Interviewer: How does a binder grip a helical surface where greasy side chains lie beside polar groups that are costly to pull out of water? Our target is an Immunity protein 30 domain-containing protein from Pseudomonas.

The target sequence is: MKSDALTDTLLKLENAFNDSGEGAVRRIDACIAEVAQLADPASIGPLLSLLDDEAEYDVVMYSLIHAAEHFADPVYVPALLAALPGLLEHSPRWAQVLFTRVLNSEPARLEMVRALREAAAAVKAAALELANSINQQSPEFLAKTMVILVAAQPAA

The starting minibinder, 84 residues long, is: DRDDFFDRDDFFDEELYEDDEEAEEVLDYMIDKLENQLDYIKENGDELLERNPNIEKWYYYYVDILEDLKGKRREVRRRIRRQR

Predicted complex (target, then binder):
Amino acid sequence: MKSDALTDTLLKLENAFNDSGEGAVRRIDACIAEVAQLADPASIGPLLSLLDDEAEYDVVMYSLIHAAEHFADPVYVPALLAALPGLLEHSPRWAQVLFTRVLNSEPARLEMVRALREAAAAVKAAALELANSINQQSPEFLAKTMVILVAAQPAA
Amino acid sequence: DRDDFFDRDDFFDEELYEDDEEAEEVLDYMIDKLENQLDYIKENGDELLERNPNIEKWYYYYVDILEDLKGKRREVRRRIRRQR
């Protein structure tokens, strides 16, 4: 019976995303709140997977982000890193938003440095791509991205 | 402190690396990235200034960091040569 409540609640959330009638935002937000109330770290990946660059409602995207970010950095940051390759493929705008939000929080940024040193090659590659993209758009961010770039280098 | 700037000493922490050869590799990488970023800012200055009026301040801040890292690299290289 592993995570039956989580599975059922996530299915309800997915169905709410597919029901684009009146009140869609309110229904989706209510479902996100139900997922968040379970306080289950296994929800982070699924919540992030619902991010969509083509979403009608940015406010709902931020609701997903806030629900995922509610977990402590040592739980949230590794889960975000694991999701990055998929996010880059399907929702690169939201991947950059999530990544930038980590960069702007020193404790989260330091946790990302720690987790990246032992991360899989695909995760390191995704982090490098995001950090380089941010540096092109906002070159002042190099002060925050340099430690990420170093941590994401392949092991010798 | 102000705006989440790393102190230049905190930017490169020699204690994180096992030996001088690893420290040199990291310094080489950091220096290369800073040089490329400075070149990018120069090549795109007009556009960047429109988005960030402080871009010139950041440029000179990175120049200062670059020179500090080059100094640390020279010191590390000197230590490597003395041990060989």
């Amino acid at each position: 019976m592993k995570s039956d409540a989580l599975t059922d609640t996530l299915l309800k959330l997915e169905n709410a995303f597919n029901d684009s009638g009146e009140g869609a935002v309110r229904r989706i937000d209510a479902c996100i709140a139900e997922v968040a109330q379970l306080a289950d770290p296994a929800s982070i990946g699924p919540l992030l997977s619902l991010l969509d660059d083509e979403a009608e409602y940015d406010v709902v995207m931020y609701s997903l982000i806030h629900a995922a970010e509610h977990f402590a950095d040592p739980v949230y940051v590794p889960a975000l890193l694991a999701a990055l390759p998929g996010l880059l493929e399907h929702s690169p705008r939201w991947a950059q938003v999530l990544f930038t939000r980590v960069l702007n929080s020193e404790p989260a940024r330091l946790e990302m440095v720690r987790a990246l040193r032992e991360a899989a090659a695909a995760v390191k590659a995704a982090a490098l791509e995001l950090a380089n993209s941010i540096n092109q758009q906002s070159p002042e961010f190099l002060a925050k991205t340099m430690v990420i770039l170093v941590a994401a280098q392949p092991a010798a | 402190d102000r705006d989440d700037f790393f102190d230049r000493d905190d930017f490169f922490d020699e204690e994180l690396y096992e030996d001088d050869e690893e420290a040199e590799e990291v310094l080489d990488y950091m220096i290369d990235k800073l040089e490329n970023q400075l070149d990018y800012i120069k090549e795109n200055g007009d556009e960047l200034l429109e988005r960030n009026p402080n871009i010139e301040k950041w440029y000179y801040y990175y120049v200062d960091i670059l020179e500090d890292l080059k100094g640390k690299r020279r010191e590390v290289r000197r230590r490597i040569r003395r041990q060989r």

Designer: It needs to cover the greasy parts and give buried polar groups a partner. Every structure and outcome here is computed, with no experiment behind it. Residues we number above 100 are the target's, and the rest are the binder's.

Interviewer: Take D3E, Y29F, M30L and R51Y. Loop residue Asp3 grazes Lys144. In helix 1, Tyr29 touches Leu149 and Val150 and hydrogen-bonds to Gln153, Met30 covers Met146 and Val150, and Arg51 bonds to Gln137's backbone. True or false: this variant is predicted to bind less tightly than the start.

Designer: True, far less. No reliable pose emerges, so the cause is unclear.

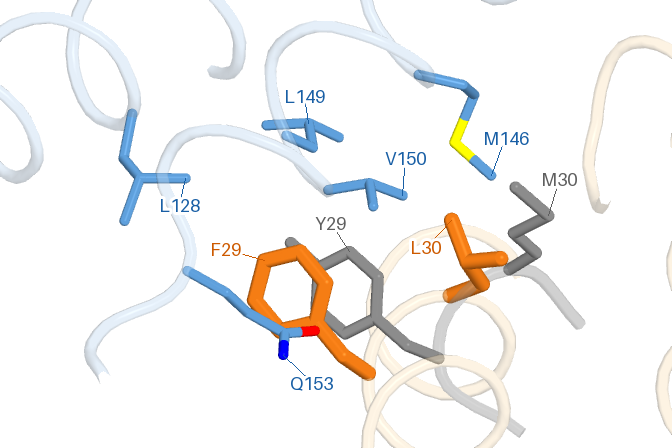
Y29F and M30L near target Met146, Val150 and Gln153, with old side chains gray, new ones orange and target residues blue. These views use one predicted model apiece and draw its polar contacts as dashes; a bond that most other predictions lack is treated as absent in the text.

Interviewer: In helix 1, Lys33 bonds to Asn132 and touches Met146 and Leu149, Leu34 meets Leu142 and Met146, and Gln37 bonds to the backbone of Asn135 and Pro139. Are K33H, L34V and Q37R predicted to be deleterious?

Designer: Yes, severely, leaving the binder's placement uncertain. Glutamine's amide both donates and accepts hydrogen bonds, and the longer, charged arginine may fit poorly there.

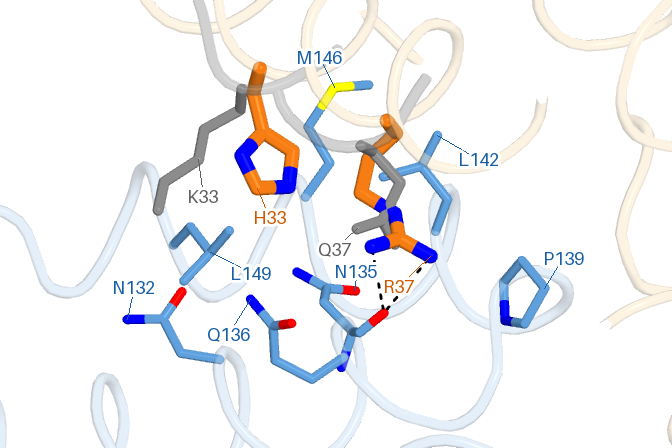
K33H and Q37R near target Asn132, Asn135, Pro139 and Met146.

Interviewer: Consider D4Q, F11Y, L48A and N52A. Asp4 has no lasting contact, loop residue Phe11 covers Ala143 and Met146, Leu48 touches Pro139, and Asn52, between the helices, bonds to Glu140. The predicted consequence?

Designer: Decline. It is large, with no dependable pose. The alanines may sacrifice useful packing and a hydrogen bond.

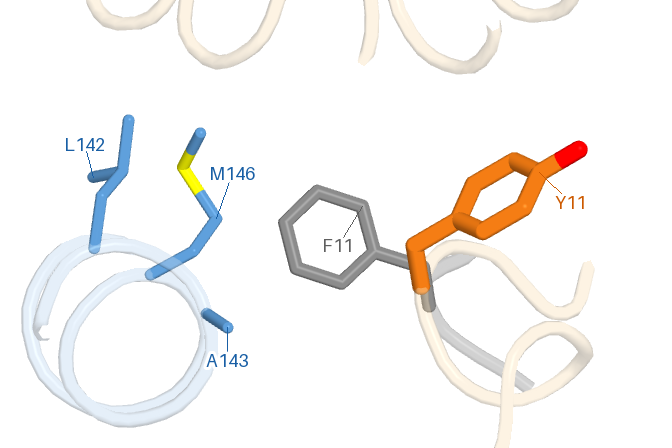
F11Y, laid onto the earlier pose, near target Leu142, Ala143 and Met146.

Interviewer: Next come F6D, M30L and Y62L. Loop residue Phe6 touches Ala143, Met30 covers Met146 and Val150, and Tyr62, in helix 2, lies on Glu140 and Leu142 and bonds to nearby backbone. True or false: predicted binding weakens.

Designer: True, greatly, and the complex is poorly defined. Losing two aromatic rings may leave nonpolar surface uncovered.

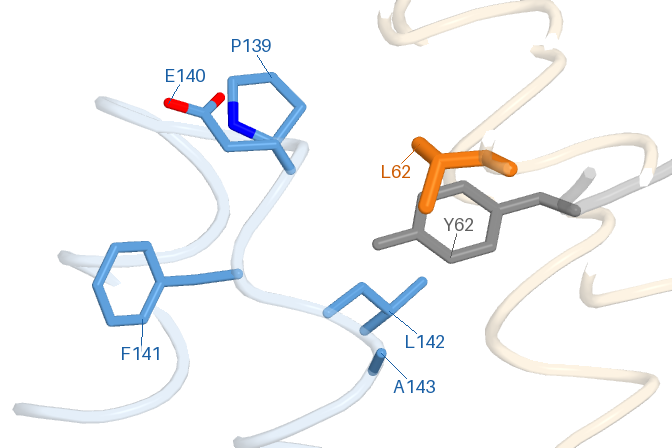
Y62L near target Pro139, Glu140, Leu142 and Ala143.

Interviewer: Now Y62L joins L16R and M30W. Loop residue Leu16 brushes Arg117, while Met30 and Tyr62 sit as before. Is this expected to be deleterious?

Designer: Yes, badly, with no convincing arrangement. Arg16 could repel Arg117 and tryptophan could crowd Met146, though neither is tested alone.

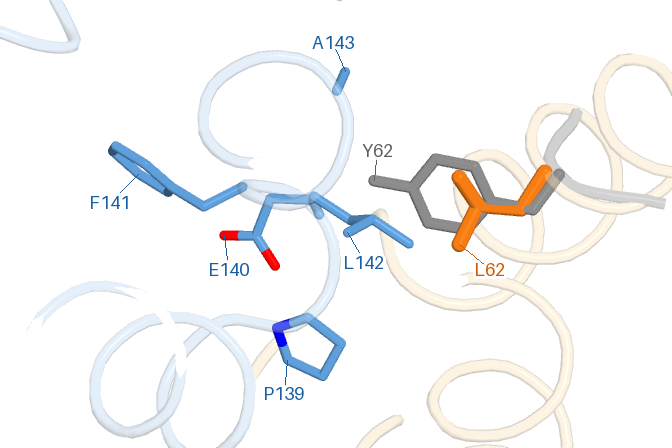
Y62L, laid onto the earlier pose, near target Pro139, Glu140 and Leu142.

Interviewer: Try D4T, F11Y, V26M and I55A. Asp4 is free, Phe11 covers Ala143 and Met146, Val26 in helix 1 touches Val150, and Ile55 in helix 2 touches Pro139. A verdict on the prediction?

Designer: Decline. It is steep, and the pose is unresolved. F11Y recurs, so a hydroxyl may be unwelcome on that greasy patch.

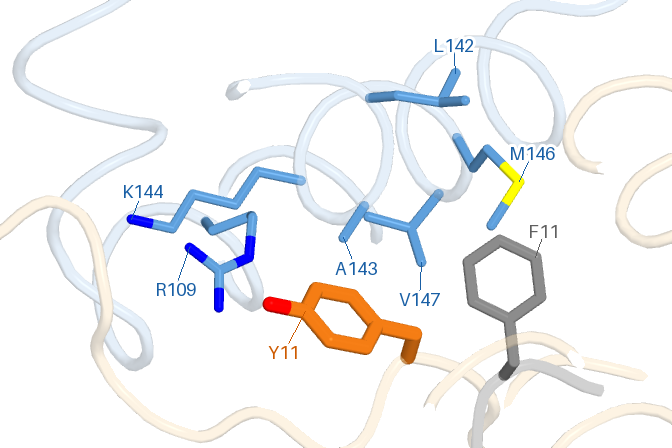
F11Y near target Leu142, Ala143 and Met146.

Interviewer: Then V26A, Y29L, W58A and Y62F. Val26 and Tyr29 meet Val150, Trp58 in helix 2 covers Glu140 and Ala143, and Tyr62 bonds to backbone. True or false: predicted binding falls below the running best, still our starting design.

Designer: False, it is roughly equal, so nothing is kept. Ala26 skims Val150, Leu29 touches Val150 and Gln153, Ala58 meets Glu140, and Phe62 covers Glu140, Leu142 and Ala143. Both tyrosine hydroxyls seem dispensable, though new contacts from Phe5 may compensate.

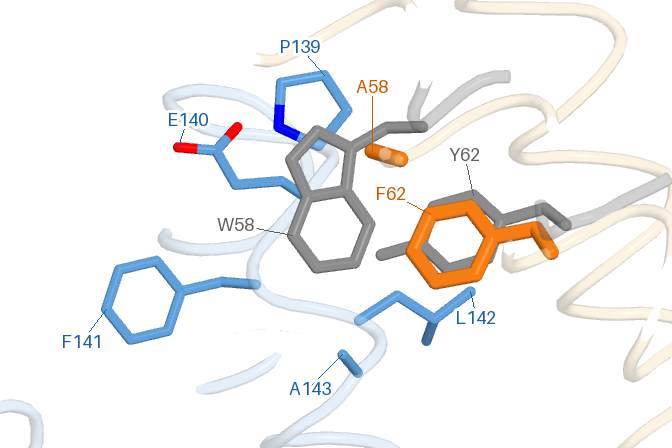
Y62F and W58A near target Glu140, Leu142 and Ala143.

Interviewer: What about D10L, M30S, K33I and W58I? Loop residue Asp10 holds nothing, Met30 and Lys33 share Met146, Lys33 also bonds to Asn132, and Trp58 covers Glu140 and Ala143. Deleterious, by prediction?

Designer: No, advantageous, and this becomes the running best. Leu10 reaches Ala143, Ser30 touches Met146, Ile33 covers Met146 and Leu149, and Ile58 meets Glu140. Phe5 gains contacts while Tyr29 loses some. Replacing charges with hydrocarbon plausibly suits this nonpolar face, but the mutations share the credit.

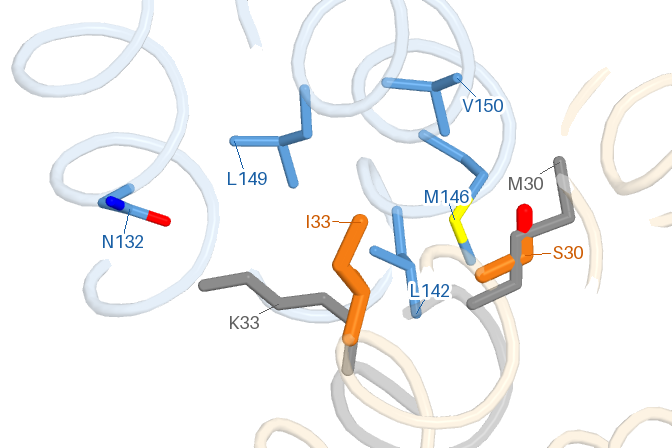
K33I and M30S near target Asn132, Met146, Leu149 and Val150.

Interviewer: On that background, take F11M, V26A, Y62F and K72R. Phe11 covers Leu142, Ala143 and Met146, Val26 touches Val150, Tyr62 bonds to the backbone of Pro139 and Glu140, and Lys72 in helix 2 is free. The predicted effect?

Designer: Improvement. All four carry forward. The binder shifts, putting Met11 on Met146 and Val150, and Phe62 on Ala143 and Met146. Ala26 grazes Gln153 and Arg72 stays free. Flexible methionine and a ring freed of its hydrogen bonds may settle more easily.

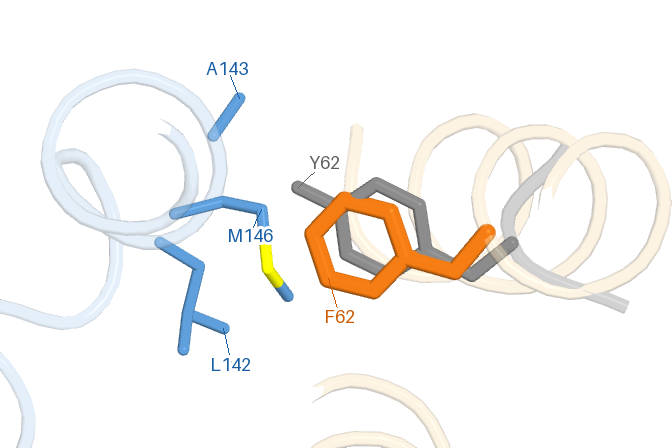
Y62F, with the old binder laid onto the new pose, near target Leu142, Ala143 and Met146.

Interviewer: Now F5M, L16F, Y29I and L34V. Loop residue Phe5 touches Ala143, Leu16 meets Arg117, Tyr29 bonds to Leu149's backbone and covers Val150, Gln153 and Pro154, and Leu34 touches Met146. True or false: predicted binding loosens.

Designer: False, it is about level, and the running best stays. In a shifted pose, Met5 spans Glu140, Ala143 and Lys144, Phe16 meets Val113 and Arg117, and Ile29 keeps Val150 and Gln153. Val34 makes only glancing contact and Phe6 lets go, so gains and losses may cancel.

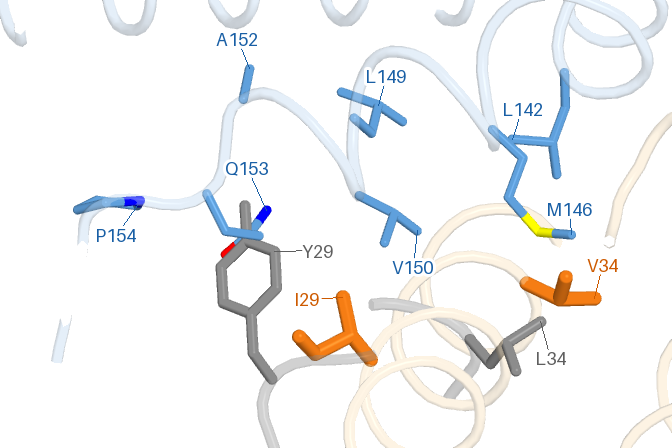
Y29I and L34V near target Leu142, Met146, Val150 and Gln153.

Interviewer: Tyr29 still bonds to Leu149, Gln37 now touches Met146, and Asn52 bonds to Pro139's backbone beside Glu140. Are Y29F, Q37F and N52D predicted to be deleterious?

Designer: Yes, strongly, and no trustworthy complex forms. Aspartate lacks asparagine's hydrogen-bond donor and brings negative charge beside Glu140, a plausible contributor.

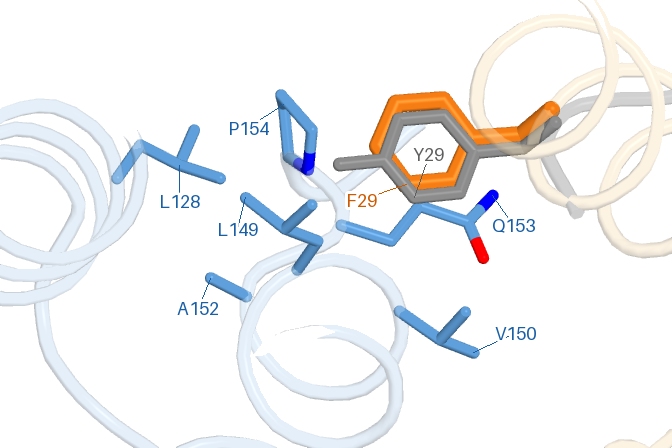
Y29F, laid onto the earlier pose, near target Leu149, Val150 and Gln153.

Interviewer: Consider L10M, Y29K, L34W and N52T. Leu10 touches Val147, Tyr29 covers Val150, Leu34 meets Met146, and Asn52 bonds to Pro139. A verdict on the modelled effect?

Designer: Decline. It is large, with the binder's position in doubt. Tryptophan may overfill its space, and threonine may not reach asparagine's partner.

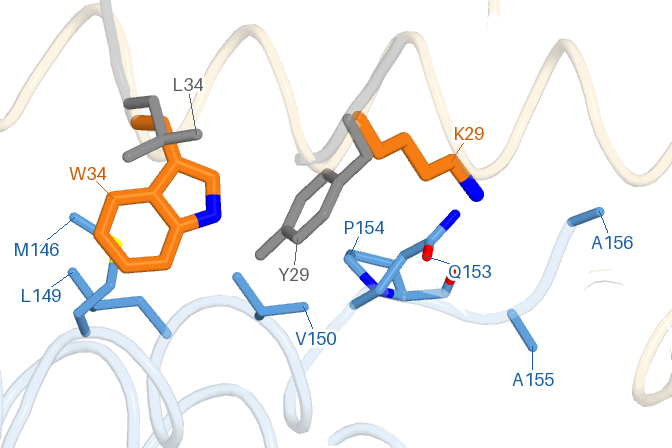
Y29K and L34W, laid onto the earlier pose, near target Met146, Leu149 and Val150.

Interviewer: Take F6D, M11F, Y17F and Y29F. Phe6 covers Ala143, Met146 and Val147, Met11 touches Met146 and Val150, loop residue Tyr17 brushes Gln153, and Tyr29 bonds to Leu149. True or false: weaker binding is predicted.

Designer: True, much weaker. The pose shifts, Asp6 and Phe17 hold nothing, Phe11 covers Leu142, Ala143 and Met146, and Phe29 keeps only Gln153. Gln37 regains backbone bonds, but Phe5 and Leu10 lose contacts. Thinner nonpolar coverage is a likely cause.

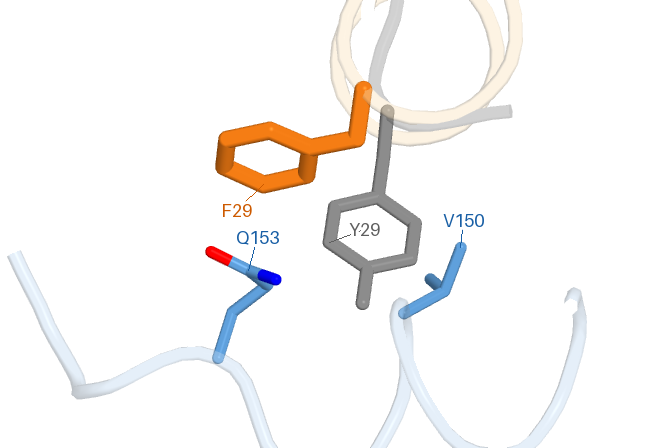
Y29F, with the old binder laid onto the new pose, near target Val150 and Gln153.

Interviewer: Phe5 and Phe6 both touch Ala143, Tyr29 covers Val150, and Ser30 skims it. Are F5I, F6Y, Y29S and S30W expected to be deleterious?

Designer: Yes, heavily, without a credible pose. Serine may leave Val150 exposed, while position 30 may have no room for tryptophan.

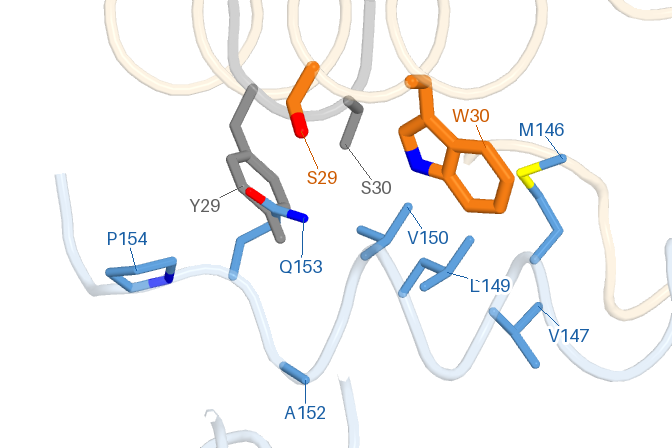
Y29S and S30W near target Met146, Leu149, Val150 and Gln153.

Interviewer: Next are S30V, L34F, Y40E and F62E. Ser30 skims Val150, Leu34 touches Met146, Tyr40 in helix 1 meets Leu142, and Phe62 covers Ala143 and Met146. Your prediction?

Designer: Decline. It is sharp, and the fit is undetermined. Swapping rings for glutamates probably puts charge against hydrocarbon, near the already negative Glu140.

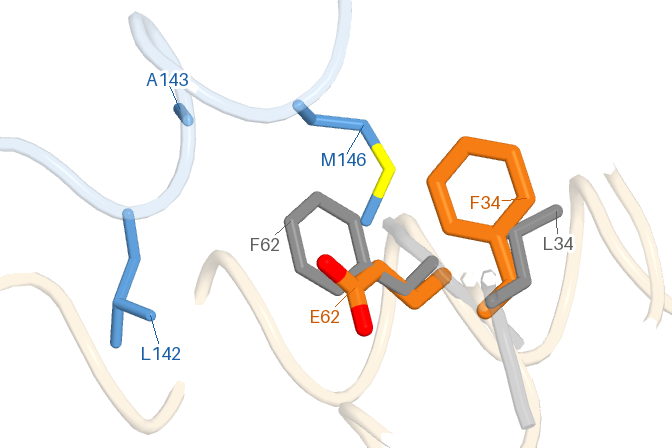
F62E and L34F, laid onto the earlier pose, near target Leu142, Ala143 and Met146.

Interviewer: Try Y29I, Y60D and I65V. Tyr29 bonds to Leu149 and covers Val150, Gln153 and Pro154, while Tyr60 and Ile65 in helix 2 have no lasting target contact. True or false: predicted binding drops.

Designer: False, it tightens, giving a new running best. Ile29 touches Val150 and Gln153, and Asp60 and Val65 remain free. As the binder shifts, Leu10 and Met11 gain Ala143 and Phe6 releases. The contacts don't fully explain this, and since Y29I also appeared in a level variant, it cannot take sole credit.

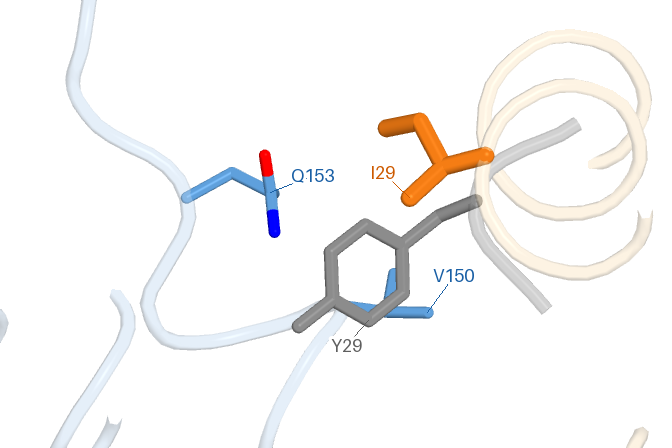
Y29I, with the old binder laid onto the new pose, near target Val150 and Gln153.

Interviewer: Now Met11 covers Leu142, Ala143 and Met146, Leu16's backbone bonds to Arg117, Ala26 grazes Val150, and Phe62 lies on Pro139, Glu140 and Leu142. Are M11Q, L16Y, A26F and F62M predicted to be deleterious?

Designer: Yes, markedly, with no settled pose. Glutamine approaches methionine's size but is polar, which may suit that patch poorly, and position 62 again loses its ring.

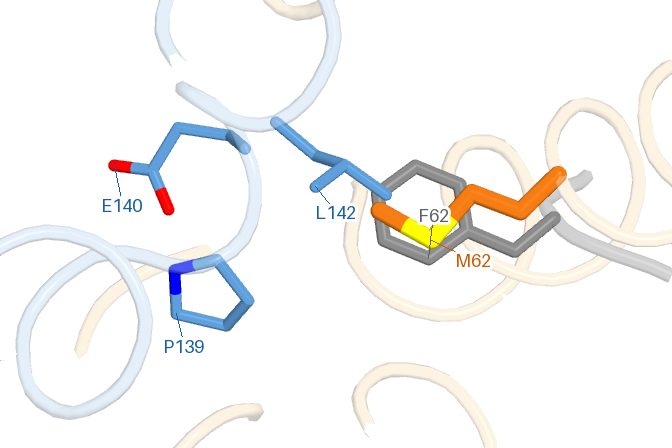
F62M near target Pro139, Glu140 and Leu142.

Interviewer: Consider L34I, I55N and F62Y. Leu34 brushes Leu142 and Met146, and Ile55 and Phe62 both touch Pro139. What is predicted?

Designer: Decline. This one is plain rather than drastic. Ile34 meets Leu142 and Tyr62 bonds to backbone again, but Asn55 only grazes Pro139 and Glu140, and Gln37 loses Pro139. The restored bonds apparently cannot repay the weaker hold around the proline.

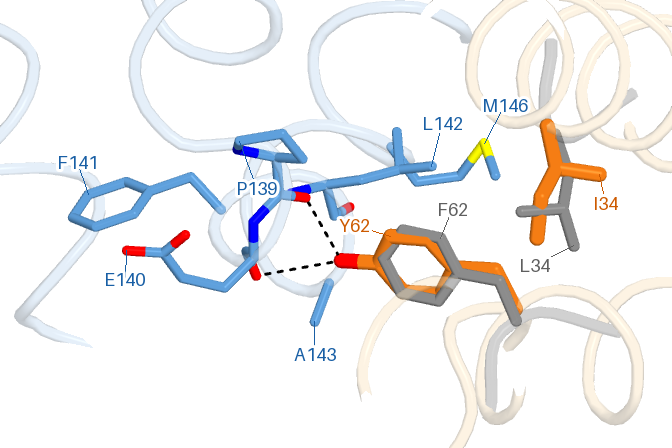
F62Y and L34I near target Pro139, Glu140, Leu142 and Met146.

Interviewer: Which design is best overall?

Designer: The one combining D10L, M30S, K33I and W58I with F11M, V26A, Y62F and K72R, then Y29I, Y60D and I65V. It has a confidently modelled interface and is predicted to bind far better than the start.

Its sequence is: DRDDFFDRDLMFDEELYEDDEEAEEALDISIDILENQLDYIKENGDELLERNPNIEKIYDYFVDVLEDLKGRRREVRRRIRRQR

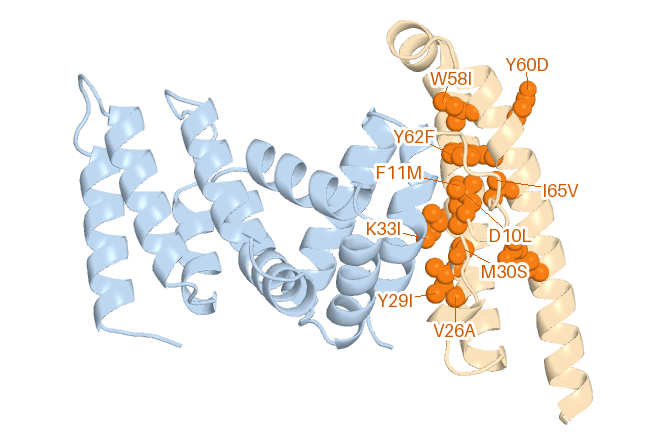
The whole final complex, with the target pale blue, the binder pale orange and side chains that differ from the start as orange spheres.

Interviewer: So what does this target want?

Designer: The predictions favor nonpolar cover along its helix. Binder Leu10 and Met11 cover Ala143, Met11 and Ile33 cover Met146, and Ile29 meets Val150. Ile41, Leu48, Ile55 and an aromatic ring at 62 surround Pro139, with Ile58 beside Glu140. Neutral amides at 37 and 52 bond to the target's backbone and Glu140, while Tyr40 and Arg51 hold Gln136's backbone.

With every mutation made in company, these are trends. The predictions favor small residues at 26 and 30, and disfavor aromatic bulk at 34, polar side chains at 11 or 55, losing the ring at 62, and adding negative charge near Glu140.